The target is a bacterial ABM domain-containing protein.

Target sequence: MNIIVAGYLSIKAGKRDEFINASLEAVSQARKHPDCEDFSVSADPIDQNRVNIFEKWKSRASLDVFRAEGPDNGSFALIDAFHVAEYEIGTFCHKES

Starting nanobody binder, numbered sequentially along its chain: EVQLLESGGGEVQPGGSLRLSCAASGFTDDIDYSSWYRQAPGKQREWVSHIGPDDRLNYAESVKGRFTISRDNAKNTLYLQMSSLRAEDTAVYYCARFDFGNGFLPAVWGQGTLVTVKP

Predicted complex (target, then binder):
């Protein structure tokens, strides 16, 4: 069952570029992971202190492995608020004719 | 293996106060980011507050000025002092911890304690 992690972070004023630059290694490592279907950390075009988050993983097990493998993420000090949630996605099957 | 247990929930009147506690057992030596989340009936679990390793504090706008997060590292206990409570603060409150690593959501969660603000 696929897992989506999605939402946004509020970043300390003036620190968004620093946060995104600090996240580049984690994004690169996630995209190399065979069970990661998508991973992005993106500046919001409207709110200058907002970073949008999207991740898609083949399973909870693969997400948990990635989270445990990561190096120390010092960029947490730049985050003022968390608005991120996990979603389990059901499979929609087309009728076969 | 870290386990978290919340306590201190209950029923209060609007304007009242409660203090929540979160005891950790089987802890890691490094508890760098401890947090409170809450989930109201029919809503997604939402971030309330966190405290970092340098005691830097952050609060959701909806609770800023009313809630205070603190911790006692000697007792391995996280606290949430809630004041000026409102009906919209009714929720199950969870303590949670981030593992250092690659996530933007906590990896370890307590079972929750219910706070009800009655009209």
């Amino acid at each position: 069952m696929n897992i989506i992690v999605a939402g946004y972070l509020s970043i300390k004023a003036g620190k968004r570029d620093e946060f995104i630059n600090a996240s580049l290694e984690a994004v690169s490592q996630a995209r190399k992971h065979p069970d990661c279907e998508d991973f992005s950390v993106s500046a919001d075009p409207i709110d200058q202190n907002r970073v949008n988050i999207f991740e898609k993983w083949k399973s909870r097990a693969s997400l948990d492995v990635f989270r445990a493998e990561g190096p120390d993420n010092g960029s947490f000090a730049l985050i003022d608020a968390f608005h991120v949630a996990e979603y389990e996605i059901g499979t929609f099957c087309h009728k076969e004719s | 293996e870290v386990q978290l247990l919340e306590s201190g929930g209950g029923e209060v009147q609007p304007g009242g106060s409660l203090r929540l506690s979160c005891a950790a057992s089987g802890f890691t030596d490094d508890i760098d980011y401890s947090s409170w989340y809450r989930q109201a009936p029919g809503k997604q679990r939402e971030w309330v507050s966190h405290i970092g390793p340098d005691d830097r504090l952050n609060y959701a706008e909806s609770v800023k000025g009313r809630f205070t997060i603190s911790r006692d590292n000697a007792k391995n206990t996280l606290y949430l002092q809630m004041s000026s409570l409102r009906a919209e603060d009714t929720a199950v409150y969870y303590c949670a911890r981030f593992d250092f690593g690659n996530g933007f959501l906590p990896a370890v969660w307590g079972q929750g304690t219910l706070v009800t603000v009655k009209p």

All structures and outcomes here are computed predictions, plausible but not checked by measurement.

## Variant 1: F98I and F100N

Two aromatic residues in the binder's CDR3 loop are replaced: F98, which rests against target F76 and F82, and F100, which touches target D72. Predicted binding is essentially unchanged, so the starting design remains the incumbent. I98 keeps the F76 contact but loses F82, while N100 only grazes the target. The ring at position 100 appears dispensable.

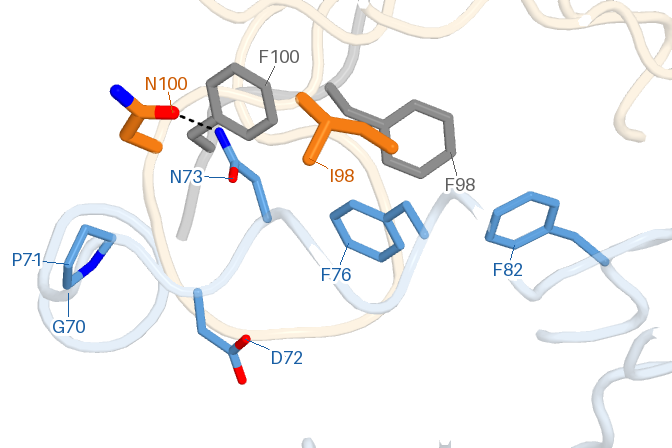
F98I and F100N near target D72, F76 and F82, with old side chains in gray, new ones in orange and target residues in blue. Throughout, dashed lines are the polar contacts of just the one model drawn; the text follows the consensus of the predictions, so the two can differ.

## Variant 2: Y33H and F104M

In CDR1, binder Y33 touches target F76 and hydrogen-bonds to the backbone of A77. In CDR3, F104 sits among target L9, F19, V41 and I53. Replacing them with histidine and methionine is predicted to diminish binding sharply. No reliable bound arrangement emerges. Poorer filling of the hydrophobic pocket around position 104 is a plausible cause, though either substitution could be responsible.

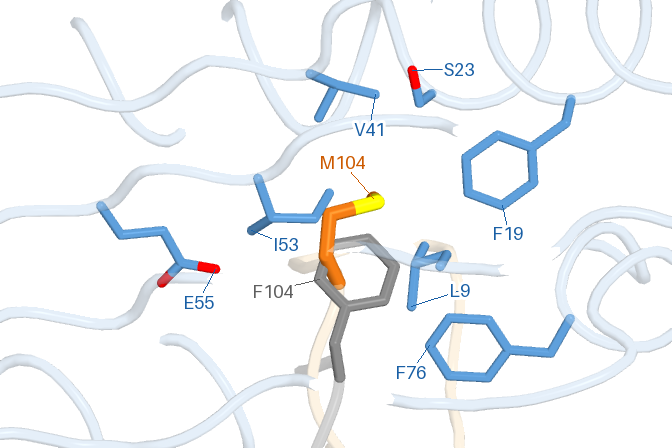
F104M among target L9, F19, V41 and I53.

## Variant 3: F104G and L105I

Glycine removes the pocket-filling side chain of binder F104, and isoleucine replaces L105, which lies along target strand residues V84, A85 and E86. Predicted binding is far weaker, and the binder's placement becomes uncertain. Emptying the pocket seems the more drastic change, but its effect cannot be separated from the altered branching at position 105.

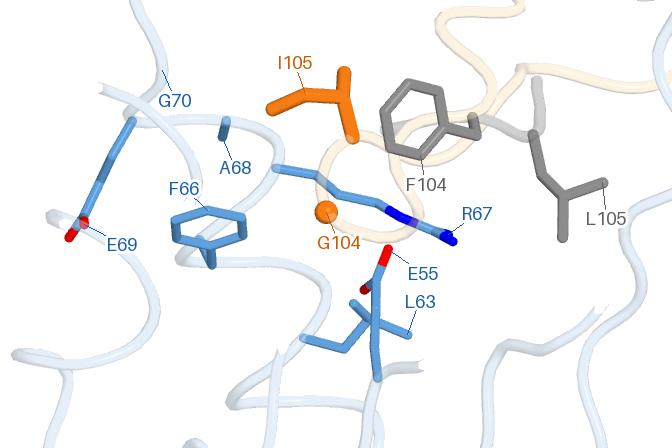
F104G and L105I laid onto the incumbent's pose, with target E55, L63, F66 and R67.

## Variant 4: N102R and L105P

Binder N102, in CDR3, touches target F66 and hydrogen-bonds to its backbone, while L105 covers the target strand from V84 to E86. With arginine and proline in their places, predicted binding falls steeply. The modelled complex is too uncertain to assign contacts. Arginine may crowd the helix carrying F66, and proline may distort the binder loop.

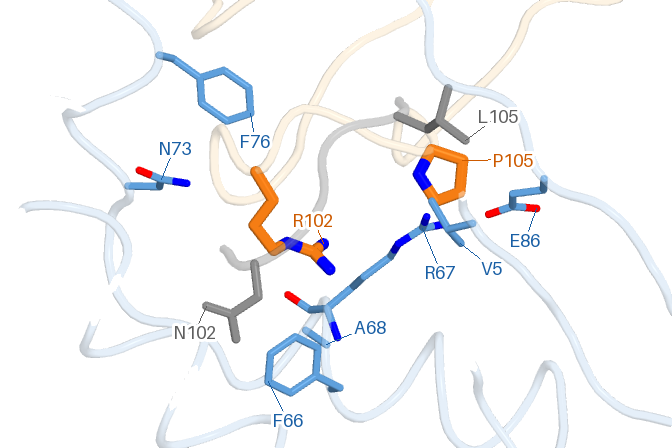
N102R and L105P laid onto the incumbent's pose, with target V5, F66, R67 and E86.

## Variant 5: N102D

This substitution puts a negative charge on the binder residue beside target F66 while preserving its size. Predicted binding holds level, and the incumbent stays. D102 still touches F66 but loses the backbone hydrogen bond, consistent with aspartate lacking asparagine's donor group. A compact shape may matter more here than that bond.

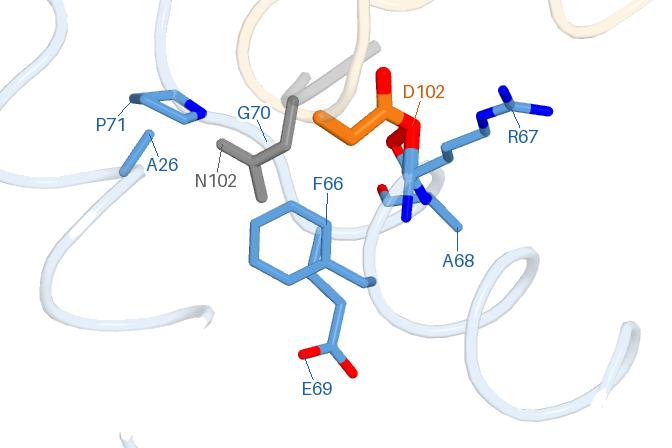
N102D beside target F66, R67, A68 and E69.

## Variant 6: R56N

Binder R56, in CDR2, hydrogen-bonds to the backbone of target A77 and lies near the positively charged target K12. Asparagine is predicted to boost binding, and this variant becomes the incumbent. N56 keeps the hydrogen bond and settles against A77, while binder N58 gains a hydrogen bond to the backbone of target D80. The likely benefit is relief of charge repulsion without loss of the polar contact.

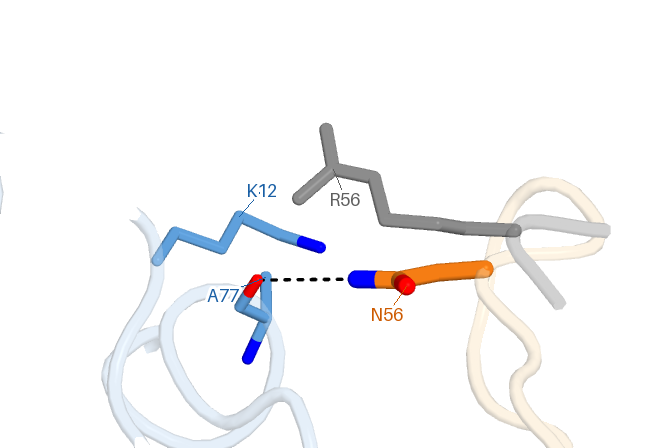
R56N with target K12 and A77.

## Variant 7: H50I and N56H

Both substitutions fall in CDR2, where H50 touches target F76 and F82 and N56 bonds to the backbone of target A77. The pair makes no appreciable difference to predicted binding and is not carried forward. I50 retains only F82, H56 touches A77 without the hydrogen bond, and binder N58 loses its bond to target D80. Added contacts may compensate: binder Q44 reaches target A85, and binder F104 reaches target F76 and I79.

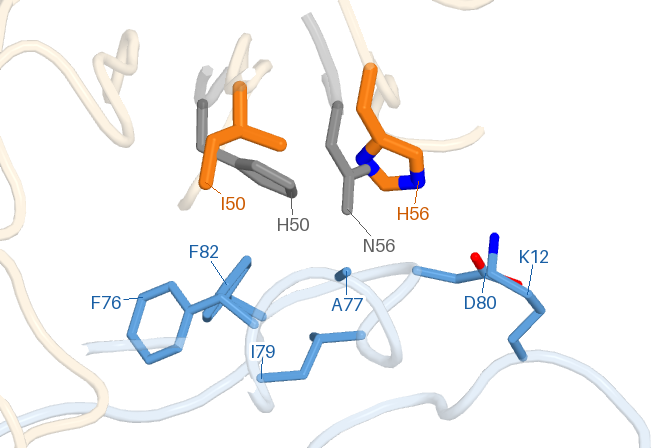
H50I and N56H near target F76, A77, D80 and F82.

## Variant 8: N58D and F104R

Charges are introduced at binder N58, which touches target D80 and bonds to its backbone, and at binder F104 in the hydrophobic pocket. The variant is predicted to bind much more weakly, with no dependable geometry. Both changes could contribute, since aspartate would face another acid and arginine would bring a charge into nonpolar surroundings.

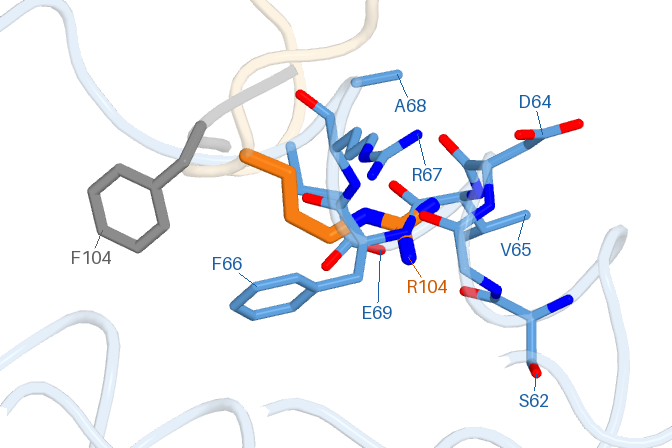
F104R laid onto the incumbent's pose, with target residues S62 through E69.

## Variant 9: L105P

Proline alone now replaces binder L105 against target V84, A85 and E86. This is predicted to diminish binding greatly, and the binder cannot be placed with confidence. The substitution is therefore damaging even without N102R. Proline restricts the backbone, removes its amide hydrogen and has little reach, any of which could spoil the fit along the strand.

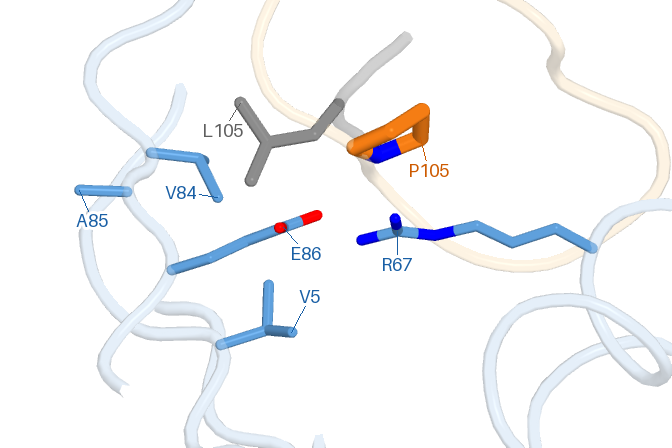
L105P beside target V84, A85 and E86.

## Variant 10: F98Y and G103R

Binder F98 gains a hydroxyl on the ring that meets target F76 and F82, and binder G103, which only brushes target R67, becomes arginine. Predicted binding is stronger, and both substitutions enter the incumbent. Y98 keeps the aromatic contacts, while R103 lightly touches target F76, I79 and F82. Binder G101 gains a backbone-to-backbone hydrogen bond with target R67 as binder N102 loses its bond to target F66. The loop may be better seated, but neither substitution can be credited alone.

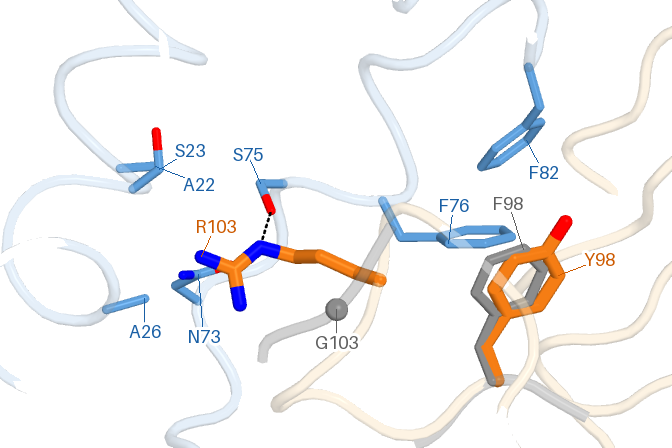
F98Y and G103R with target S23, N73, F76 and F82.

## Variant 11: G101M

Methionine adds a side chain at binder G101, whose backbone pairs with that of target R67. A large drop in predicted binding follows. M101 contacts target D72, N73, G74 and F76 and makes a backbone hydrogen bond to S75, but the R67 bond disappears, as does the contact of binder D99 with target A68. Glycine probably permits a loop shape worth more than the added contacts.

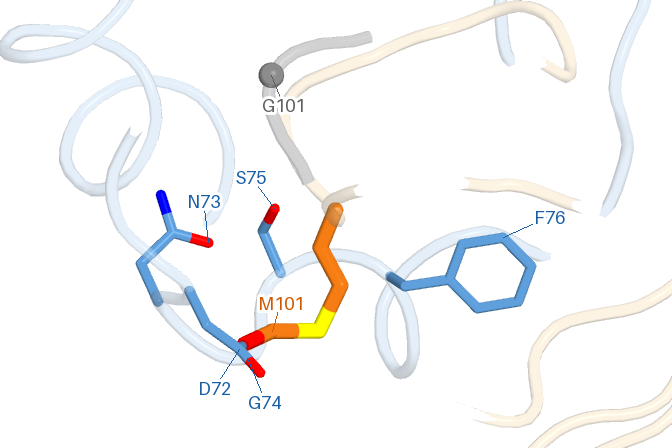
G101M near target D72 through F76, with the old binder laid onto the new pose.

## Variant 12: N56R and N58K

Basic residues replace the CDR2 asparagines that bond to the backbones of target A77 and D80. Predicted binding is much weaker, and no trustworthy arrangement is found. Repulsion from target K12 is a reasonable explanation, given the earlier gain on removing R56, although the share due to lysine is unknown.

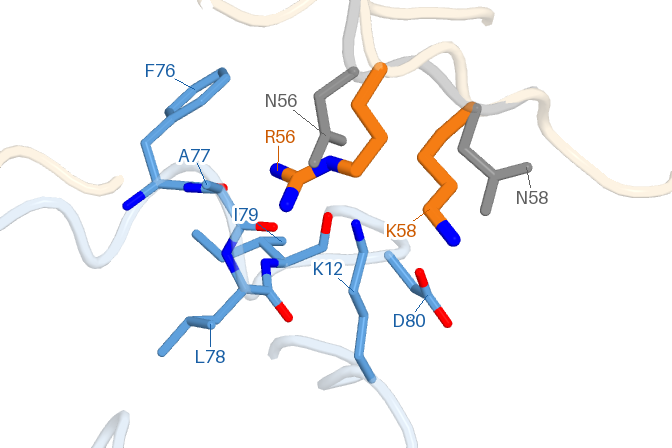
N56R and N58K laid onto the incumbent's pose, near target K12, A77 and D80.

## Variant 13: Y33I and L105V

Smaller, beta-branched residues replace binder Y33, against target F76, and binder L105, against target V84 through E86. Together they are predicted to diminish binding. Both new residues keep those partners, but the binder shifts. Its N56 and N58 lose their hydrogen bonds to the target backbone, its H50 leaves target F76, and its R103 approaches the like-charged target R67. The cost seems to lie in this repositioning, which either substitution could cause.

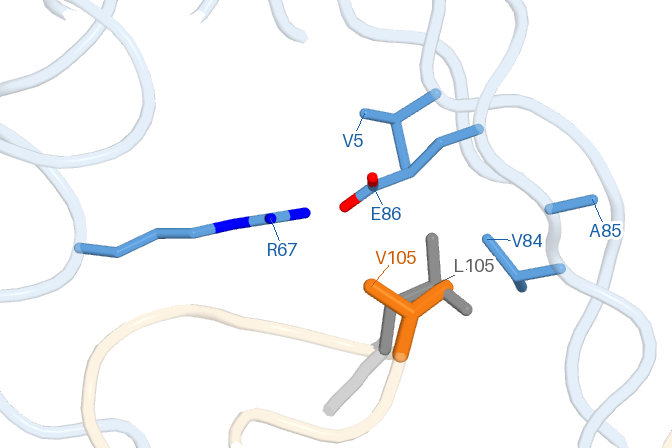
L105V with target R67, V84, A85 and E86.

## Variant 14: G101R and F104K

Binder G101 bonds to the backbone of target R67, and binder F104 is now surrounded by target L9, F39, V41 and I53. Placing long, basic side chains at both sites severely weakens predicted binding. New contacts cannot be read reliably. The result agrees with earlier signs that position 101 favors glycine and the pocket favors a nonpolar ring.

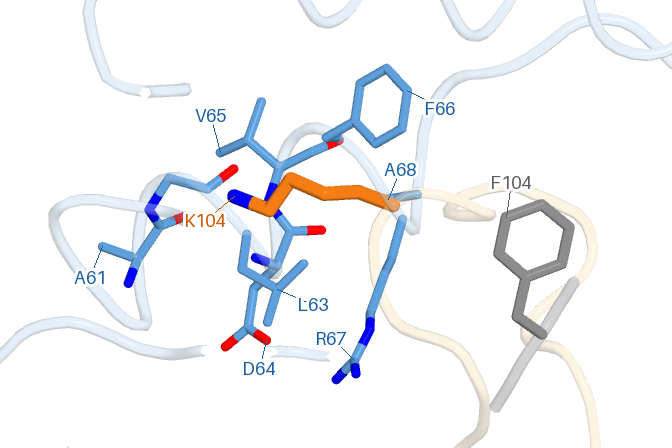
F104K laid onto the incumbent's pose, with target residues A61 through A68.

## Variant 15: D99S and N102R

In the incumbent's CDR3, D99 lies against target R67 and A68, and N102 also touches R67. With serine and arginine substituted, predicted binding is weaker. S99 hydrogen-bonds to the backbone of R67, and R102 touches target F66 and bonds to the backbone of E69. However, binder G101 loses its backbone pairing with R67, suggesting that the new bonds come at the expense of a better loop arrangement.

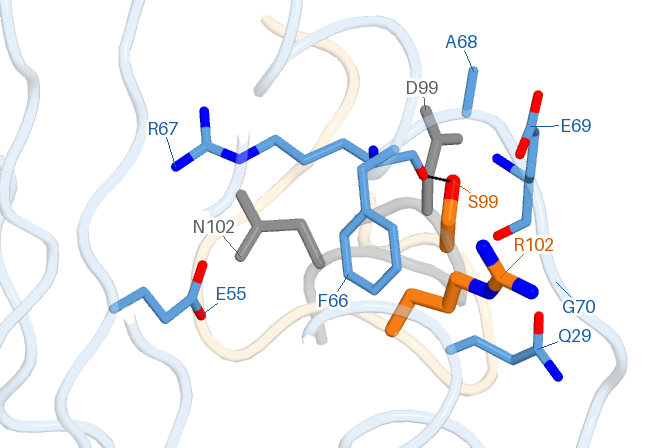
D99S and N102R beside target F66, R67, A68 and E69.

## Variant 16: N102K

Lysine alone replaces binder N102 next to target R67. It is predicted to diminish binding substantially. K102 hydrogen-bonds to target Q29 and the backbone of E69, and touches F66, E69 and G70. Meanwhile the binder shifts, its D99 leaves target R67 and A68, and its G101 loses the backbone bond. As with arginine, a long basic side chain appears to find new partners while displacing its own loop.

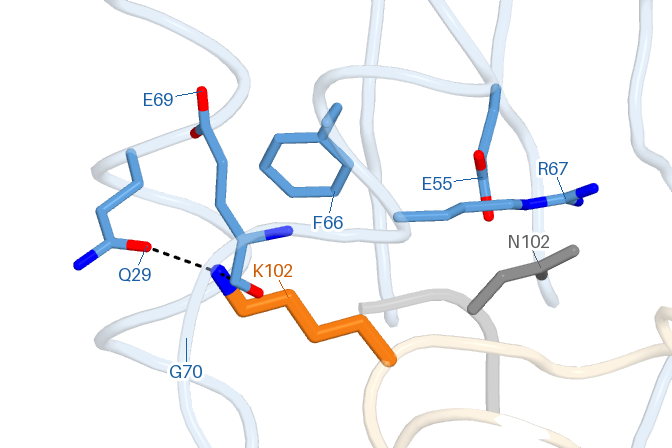
N102K with target Q29, F66, R67, E69 and G70.

## Variant 17: Y98N

A small polar amide replaces the ring of binder Y98, which meets target F76 and F82. Predicted binding is far weaker. N98 reaches only F76, binder H50 loses its contact with that residue, and binder D99 separates from target R67 and A68. Since isoleucine is tolerated in variant 1 despite also losing F82, the requirement is probably hydrophobic bulk rather than a ring as such.

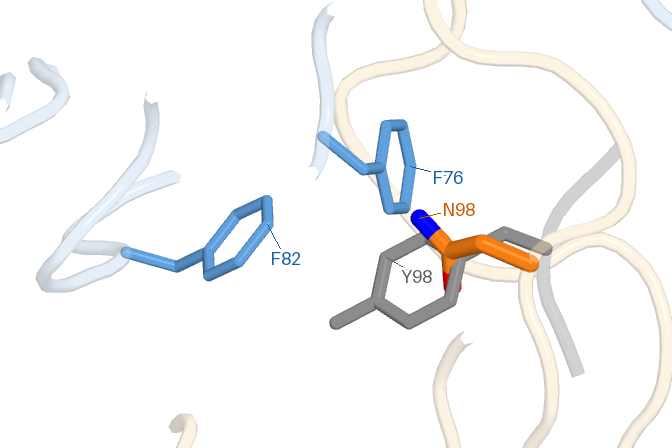
Y98N facing target F76 and F82.

## Variant 18: L105H

Histidine takes the place of binder L105 along target V84, A85 and E86. The substitution is predicted to boost binding and joins the incumbent. H105 preserves those contacts and adds a hydrogen bond to E86, while binder F100 gains a backbone-to-backbone bond with target R67. Histidine likely suits this partly polar strand because it can both cover the surface and engage the glutamate.

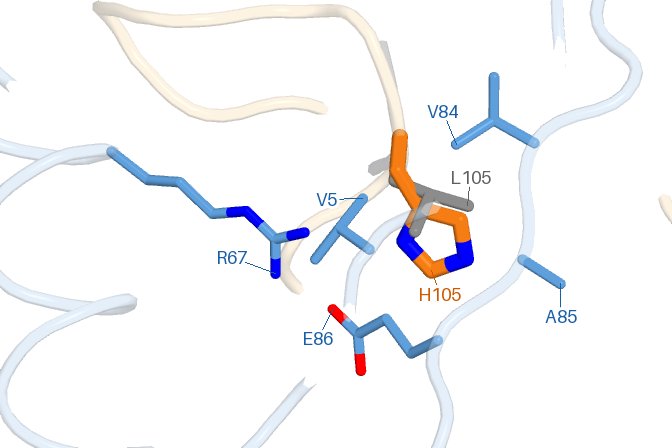
L105H alongside target V84, A85 and E86.

## Variant 19: N58R

Arginine replaces binder N58, which touches target D80 and hydrogen-bonds to its backbone. Predicted binding declines sharply. R58 forms a salt bridge with D80 but gives up the backbone bond and comes near target K12. Binder H50 also loses a hydrogen bond to the backbone of target I79, and binder N56 and D99 lose contact with target A77 and A68, respectively. Repulsion and these disturbances probably outweigh the salt bridge.

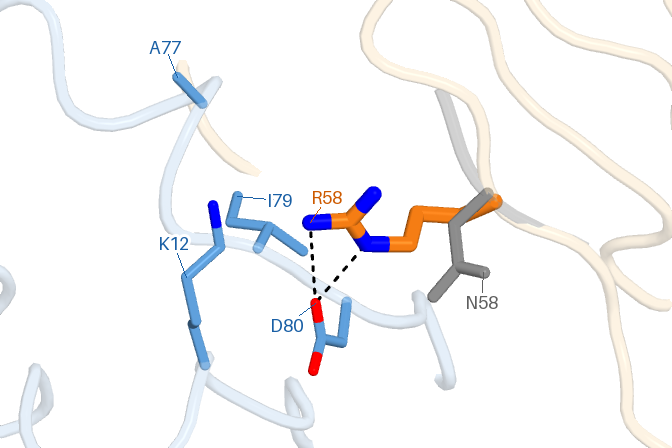
N58R near target K12, A77, I79 and D80.

## Overall result and target preferences

The best design is variant 18, which carries R56N, F98Y, G103R and L105H. Its predicted binding is far stronger than that of the starting design, and its interface is modelled with confidence.

Final sequence: EVQLLESGGGEVQPGGSLRLSCAASGFTDDIDYSSWYRQAPGKQREWVSHIGPDDNLNYAESVKGRFTISRDNAKNTLYLQMSSLRAEDTAVYYCARYDFGNRFHPAVWGQGTLVTVKP

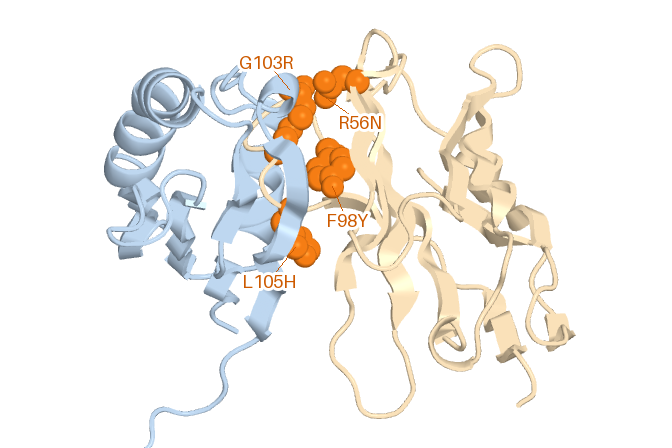
The final complex, with the target in pale blue, the binder in pale orange and the side chains that differ from the start as orange spheres.

The predictions favor a binder that covers two hydrophobic areas. Binder F104 fills the pocket of target L9, F19, F39, V41 and I53. Every variant replacing it fares far worse, although each also carries another substitution. Around target F76 and F82, binder Y33, W47, H50 and Y98 supply aromatic surface, and position 98 appears to need a bulky, largely nonpolar side chain.

In CDR2, the predictions favor neutral hydrogen-bonding residues at positions 56 and 58, beside target A77 and D80. In CDR3, they favor glycine at 101 and a compact residue at 102, which seem to let the binder backbone pair with target R67. Histidine is preferred at 105, where it bonds to target E86. In the final model, binder R103 also forms a salt bridge with target D72, and framework Q44 bonds to target Y87, though neither contribution is isolated.

The changes predicted to be worth avoiding are positive charge near target K12, loss of the ring at binder position 104, a small polar residue at 98, long side chains at 101 or 102, and proline at 105. Extra contacts from one side chain tend not to help predicted binding when they displace those of its neighbors.